# Mutating an antibody Fv against a fungal FHA domain-containing protein

Target, an FHA domain-containing protein from Agaricomycetes, possibly just one domain of it: MKAPVLVLLPLDDSFLYSEEITLPKSGHVKIGRSCGLATIPDDAHVYFDSEVLSRKHAEVWAKDGKIFIKDTESYNGTFVNGKRLSVEDKASEPCELNSGDFVEFGIDVLGEGGATVHRKISARVICEM

Starting antibody Fv: VH: EVQLQQSGTVLARPGTSVKMSCKASGYTFTDFYMHWVKQRPGQGLEWIGSIYPKNGKTNYKQKFKGKAKLTAVTSASTAYMEVNSLTNEDSAVYYCTRILDGTALAYWGQGTLVTVSA VL: DIQMTQTTSSLSASLGDRVTIGCRASQDIRKSVNWYQQKPDGAVRLLIYYARYLHSGVPSRFSGSGSGTHFSLTISNLEQEDIGTYFCHQKIGGRNTFGSGTKLEIK

This is the structural model for those sequences.
């Protein structure tokens, strides 16, 4: 059987390239902020270049024909369909993802005059099983 | 159901301006960028720019900066485009289109034909 | 900007045929390509997004494939209603570009 795939399609141009994440039979894929030259992508990590994400922000995995996400003690939060998964600095319980859901990492940071200075990462979810 | 209803055909003289409308229904107008696309007779599609109605943020293709002005009236769920200093090169069908929560333009208006003639 | 190239400007096919329309990007865009149909009356609709996903309400005889720089739209079992012009499109970082279009006629 093919490995499950989680596709994250950018909302509002909050990131450039769609992420296509192949989920292993065991283990989690970690999501977090890239730290520039010291950040080397691999199969177990997905990185976003964003000031509002924690370095260890969230995890995604497949289990029993379903795809799950959890917040891993992020400061600014992980949101599924607008609902924050846990309070800041606390891990969440697993949350099932379905095609058509949207996921957000972090929050918008506003400057003087109400203009957005840092943009949250927002994505539409597609689950391929 | 998502619908985009555009204003009617415009016959305009060179050097004038035209303002066309795109009334949205069937979704939360402020949650999505509205895009505008130009098509000259017998030619392909050309992106003009976009507007985020919640805060009025605009993005323009470079050639349309200063030529097109995008606005939105959230209480009326209506986006507008004004094209100034009209020339024959501005004769085209103009479409409004809403993004599908990602990278694709999923919902299209019927188009507004603008004809510029002396 | 990223250029999208459709080298075939028009093609003619028979009812029931399988037709493939190609599109090439000037740089690697992974799978970030969308396909649109414009009917002869000017109406435009989305067919395929992210290279392979069928938009709601689009017949399953439409399919898309490709990655990197080469993409295709396939229409199986052509029907009369498939007359129109087909455009590929990319929207990376808010920079939209369309291919020049491939006009499909049914003989």

The site combined a hydrophobic strand surface, including V7, L9, F102 and I126, with charged E20, R124 and E128 and a loop bearing D13, L16 and Y17. Target residues have no prefix here; H: and L: mark the antibody's heavy and light chains, each numbered sequentially. All structures and binding effects were computed, and none was tested experimentally.

## L:Q27V/L:Y50H/L:R52H

Predicted affinity decreased sharply with these three mutations, and the model found no reliable binding mode. In CDR-L2, L:Y50 had covered V7, L9 and S18 and hydrogen-bonded to E20, while L:R52 formed salt bridges with E20 and E128. Shorter, mostly neutral histidines probably could not replace them. L:Q27 had only grazed Y17.

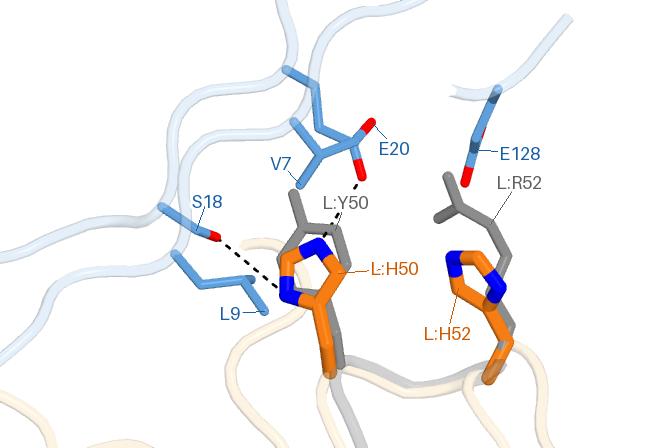
L:Y50H/L:R52H near V7, L9, S18, E20 and E128, with old side chains gray, new ones orange and target residues blue. Throughout, dashed lines are the polar contacts of just the one model drawn; the text follows the consensus of the predictions, so the two can differ.

## H:D101E/L:Y53N

This pair also brought a large decrease in predicted affinity, leaving the placement uncertain. H:D101, in CDR-H3, had paired with R124; glutamate kept the charge but lengthened the side chain. L:Y53 had rested on I126 and hydrogen-bonded to E128, and asparagine offered much less packing surface. Either change could have been responsible.

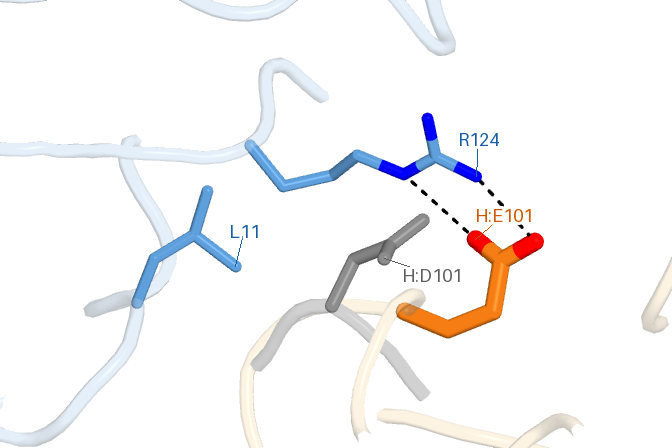
H:D101E beside L11 and R124.

## H:D31N/L:Y49F/L:Y53F

Predicted affinity increased, making this the best design so far. At framework position L:49, phenylalanine stayed against L9. L:F53 gave up the hydrogen bond to E128 but packed against V7 as well as I126 and E128. Removing the hydroxyls plausibly suited this greasy surface, though neither mutation was tested alone. H:31 made no lasting contact before or after.

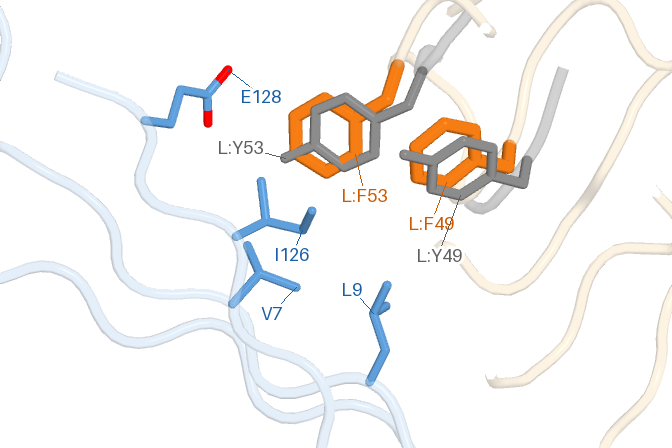
L:Y49F/L:Y53F with V7, L9, I126 and E128.

## H:L100W/L:F53P/L:I92L

These mutations caused a steep decrease in predicted affinity, and no dependable complex emerged. Proline removed the ring covering V7 and I126 and constrained the CDR-L2 backbone. Leucine reshaped the CDR-L3 side chain lying against L16 and Y17, while tryptophan added bulk where H:L100 had lacked a stable contact.

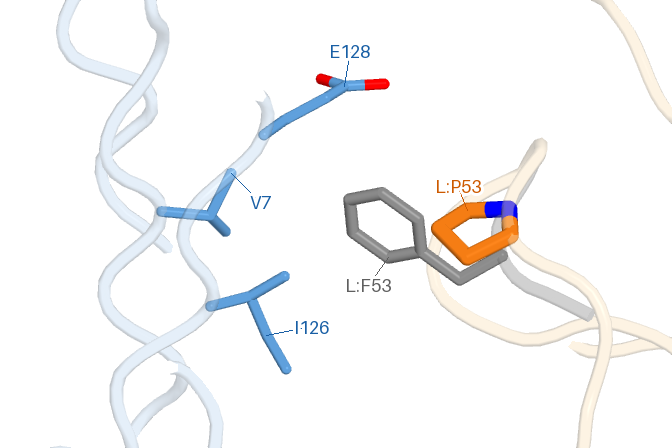
L:F53P near V7, I126 and E128, with the variant overlaid on the earlier pose.

## L:Y50R/L:I92F

Here too, predicted affinity decreased greatly, with no trustworthy pose. Arginine might have paired with E20, but it replaced a ring that also covered hydrophobic V7 and L9. Phenylalanine may have been too large for the place L:I92 occupied against L16 and Y17.

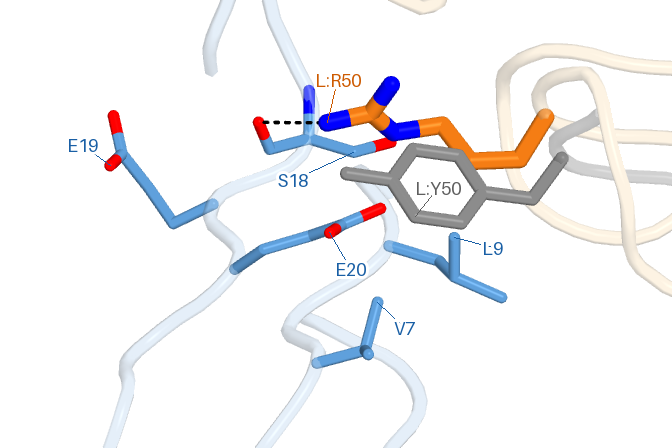
L:Y50R among V7, L9, S18, E19 and E20.

## H:Y33L/H:L100I/L:F49Y

The result was a large decrease in predicted affinity. H:33 still brushed D12, H:I100 now brushed R124, and the restored L:Y49 touched I126 as well as L9. A hydroxyl may have been unwelcome there, but the contacts did not explain the loss.

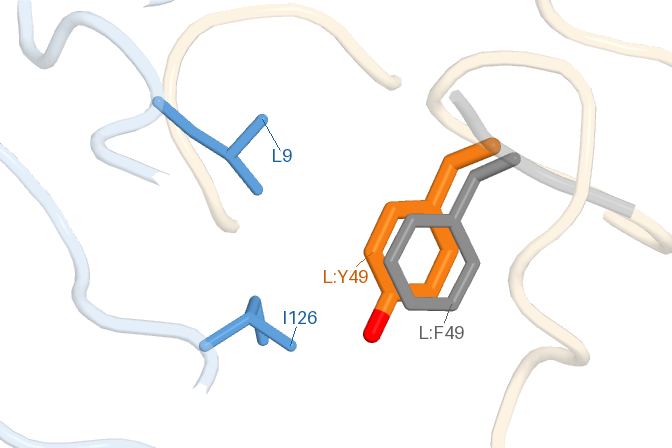
L:F49Y beside L9 and I126.

## H:D101Q/L:F53Y/L:I92N

Predicted affinity decreased heavily, and the binding mode became unclear. Neutral glutamine could not keep the salt bridge from H:D101 to R124, and asparagine put a polar group where L:I92 had met L16 and Y17. Tyrosine at L:53 had bound in the starting model, so the other mutations seemed likelier causes.

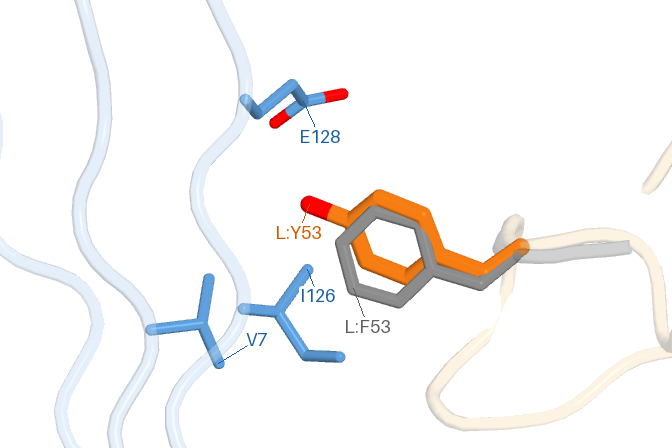
L:F53Y near V7, I126 and E128, with the variant overlaid on the earlier pose.

## L:Y50N/L:G93E/L:G94N

Predicted affinity was essentially unchanged, and these mutations were not kept. L:N50 retained L9 and hydrogen-bonded to S18, but lost V7 and E20. In CDR-L3, L:E93 packed against L16 as L:I92 lost that contact, and L:94 still skimmed D13. Gains may have offset losses; in this combination, the ring at L:50 was dispensable.

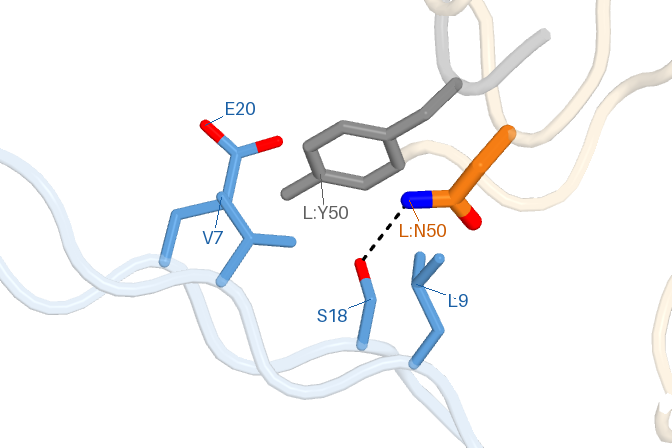
L:Y50N with V7, L9, S18 and E20.

## H:D101Y/L:I29Y/L:G94Q

A large decrease in predicted affinity followed. H:D101 had packed against F102 and formed a salt bridge with R124, whereas tyrosine merely grazed L9. L:Y29 settled against Y17, L:R30 gained a salt bridge with E19, and L:Q94 stayed marginal to D13. Those light-chain gains apparently could not make up for leaving R124 unpaired.

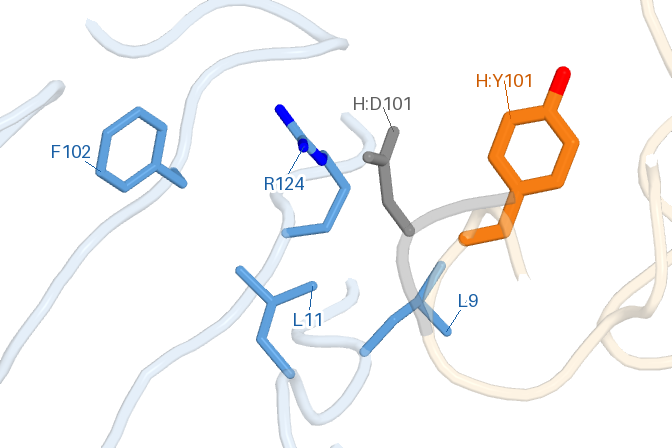
H:D101Y near L9, L11, F102 and R124.

## H:G102L/L:K31Y/L:F53K

This combination decreased predicted affinity severely and yielded no convincing pose. It removed the salt bridge between L:K31, in CDR-L1, and E20, and put a charge where L:F53 had covered V7 and I126. Leucine may also have crowded P10 and L11, which H:G102 had lightly touched.

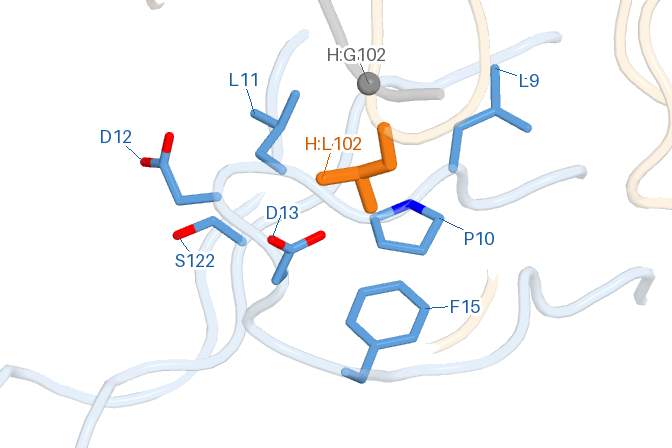
H:G102L near L9, P10, L11 and D12, with the variant overlaid on the earlier pose.

## H:G102F/L:R52K

Again predicted affinity decreased sharply, with the antibody's position unresolved. Lysine preserved the charge at L:52, although it lacked the broad guanidinium group that had reached both E20 and E128. Phenylalanine introduced a ring beside P10 and L11, where glycine's small size or backbone freedom may have mattered.

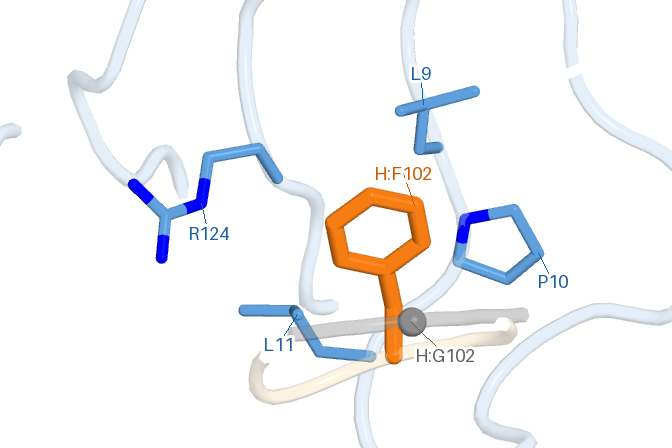
H:G102F beside L9, P10, L11 and R124.

## H:L100E/H:D101P/L:G94K

These mutations increased predicted affinity and became part of the best design so far. Proline surrendered the contacts with F102 and R124 and only brushed L9. However, H:E100 took over the salt bridge to R124 and packed against L11, where leucine had made no lasting contact. This suggested that R124 needed an acidic partner, which either position could supply. L:K94 touched D13 only lightly.

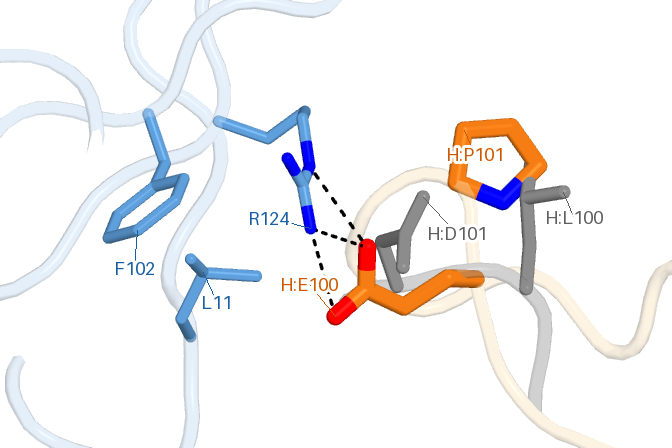
H:L100E/H:D101P with L11, F102 and R124.

## H:G102T/L:K91R

Predicted affinity decreased substantially. L:R91 kept lysine's salt bridge with D13, and H:T102 packed against L9, which glycine had only skimmed. But H:E100 lost both L11 and its salt bridge with R124. The branched threonine may have shifted CDR-H3, trading a valuable interaction for a modest one.

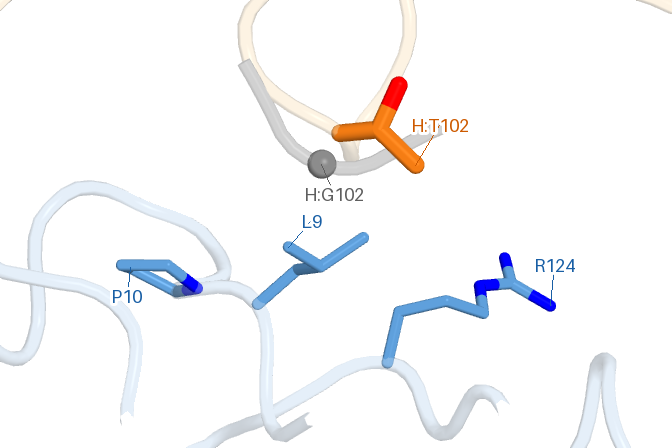
H:G102T near L9, P10 and R124.

## H:G102Y/L:Q27F/L:F49Q

With this trio came a major decrease in predicted affinity and no credible binding mode. Polar glutamine replaced the ring that had lain across L9 and I126, while tyrosine added bulk at H:102, close to L9 and P10. Both probably disturbed this hydrophobic region. L:Q27 had been peripheral, just reaching Y17.

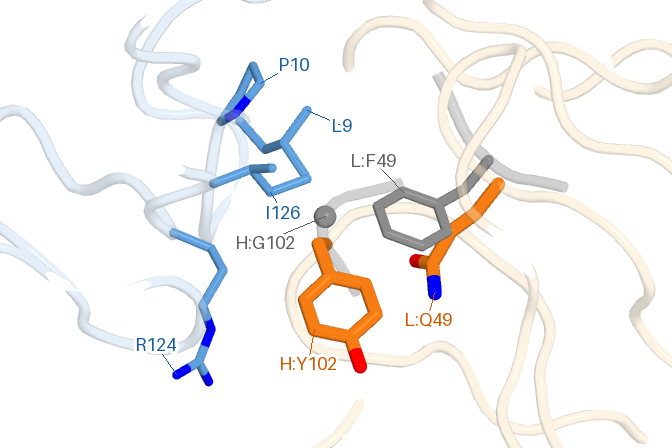
H:G102Y/L:F49Q near L9, P10, R124 and I126.

## H:Y33K/H:T103I

Predicted affinity increased, and the pair joined the best design so far. H:K33 lost tyrosine's faint contact with D12. H:I103 lightly touched L9 and R124, where threonine had made no stable contact, and the backbone of H:P101 gained a hydrogen bond to R124. Meanwhile H:E100 lost L11, L:Y50 stopped packing against E20, and L:K91 lost its salt bridge with D13. Better seating around R124 may have outweighed these losses.

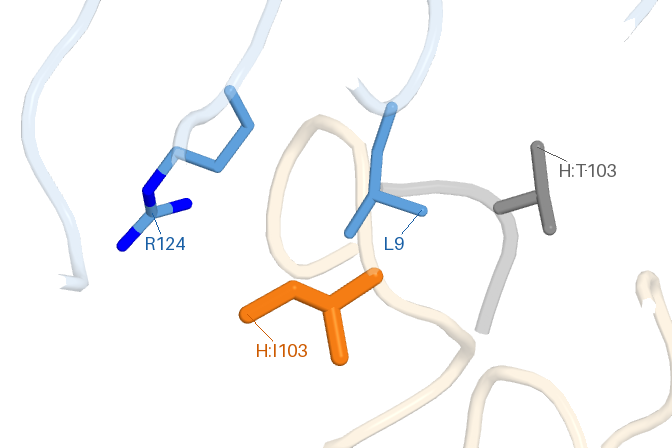
H:T103I beside L9 and R124, with the old binder overlaid on the new pose.

## H:E100Y/L:K31E/L:G93N

Predicted affinity decreased drastically, and the model could not place the antibody reliably. Tyrosine removed the acidic partner of R124, and L:K31E turned an attraction to E20 into a likely repulsion. Asparagine replaced a glycine that had only grazed D13 and L16. Losing two salt bridges together was the simplest explanation.

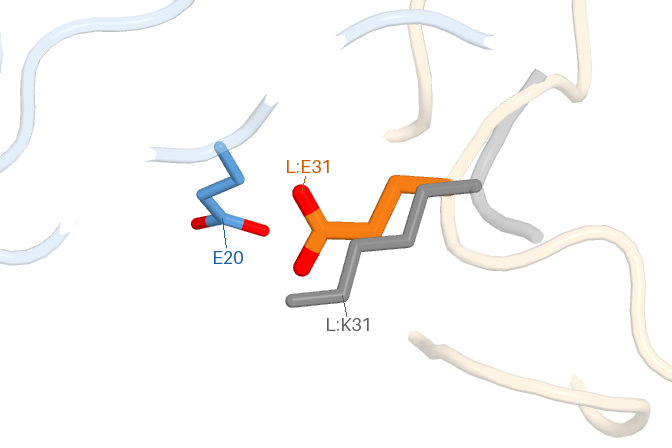
L:K31E beside E20.

## What the predictions favored

The best design overall carried H:D31N/H:Y33K/H:L100E/H:D101P/H:T103I and L:Y49F/L:Y53F/L:G94K. Its modeled interface was confident, and its predicted affinity had increased greatly over the start.

Its sequence: VH: EVQLQQSGTVLARPGTSVKMSCKASGYTFTNFKMHWVKQRPGQGLEWIGSIYPKNGKTNYKQKFKGKAKLTAVTSASTAYMEVNSLTNEDSAVYYCTRIEPGIALAYWGQGTLVTVSA VL: DIQMTQTTSSLSASLGDRVTIGCRASQDIRKSVNWYQQKPDGAVRLLIFYARFLHSGVPSRFSGSGSGTHFSLTISNLEQEDIGTYFCHQKIGKRNTFGSGTKLEIK

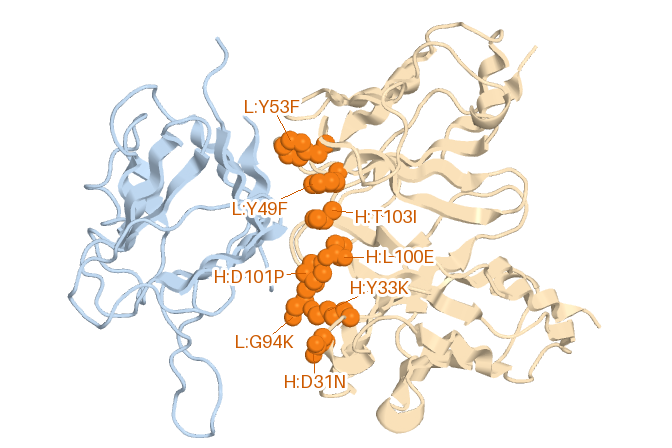
The final complex, with the target pale blue, the binder pale orange and side chains that differ from the start as orange spheres.

Because mutations always came in groups, individual preferences remained inferences. The predictions favored phenylalanines at L:49 and L:53 over the surface formed by V7, L9 and I126. Tyrosine at L:50 combined packing with a hydrogen bond to E20, though asparagine was tolerated in one combination. L:R30 and L:I92 covered Y17, with the isoleucine also meeting L16.

Around that core, the models favored complementary charges: L:K31 and L:R52 facing E20, the arginine also reaching E128, and an acid in CDR-H3 facing R124, best as H:E100 beside H:P101. The salt bridge to D13 appeared expendable. The changes to avoid were those accompanying large predicted losses: leaving R124 unpaired, removing the positive charges near E20, replacing the rings at L:49 or L:53 with polar residues or proline, substituting L:I92, and adding a side chain at H:G102.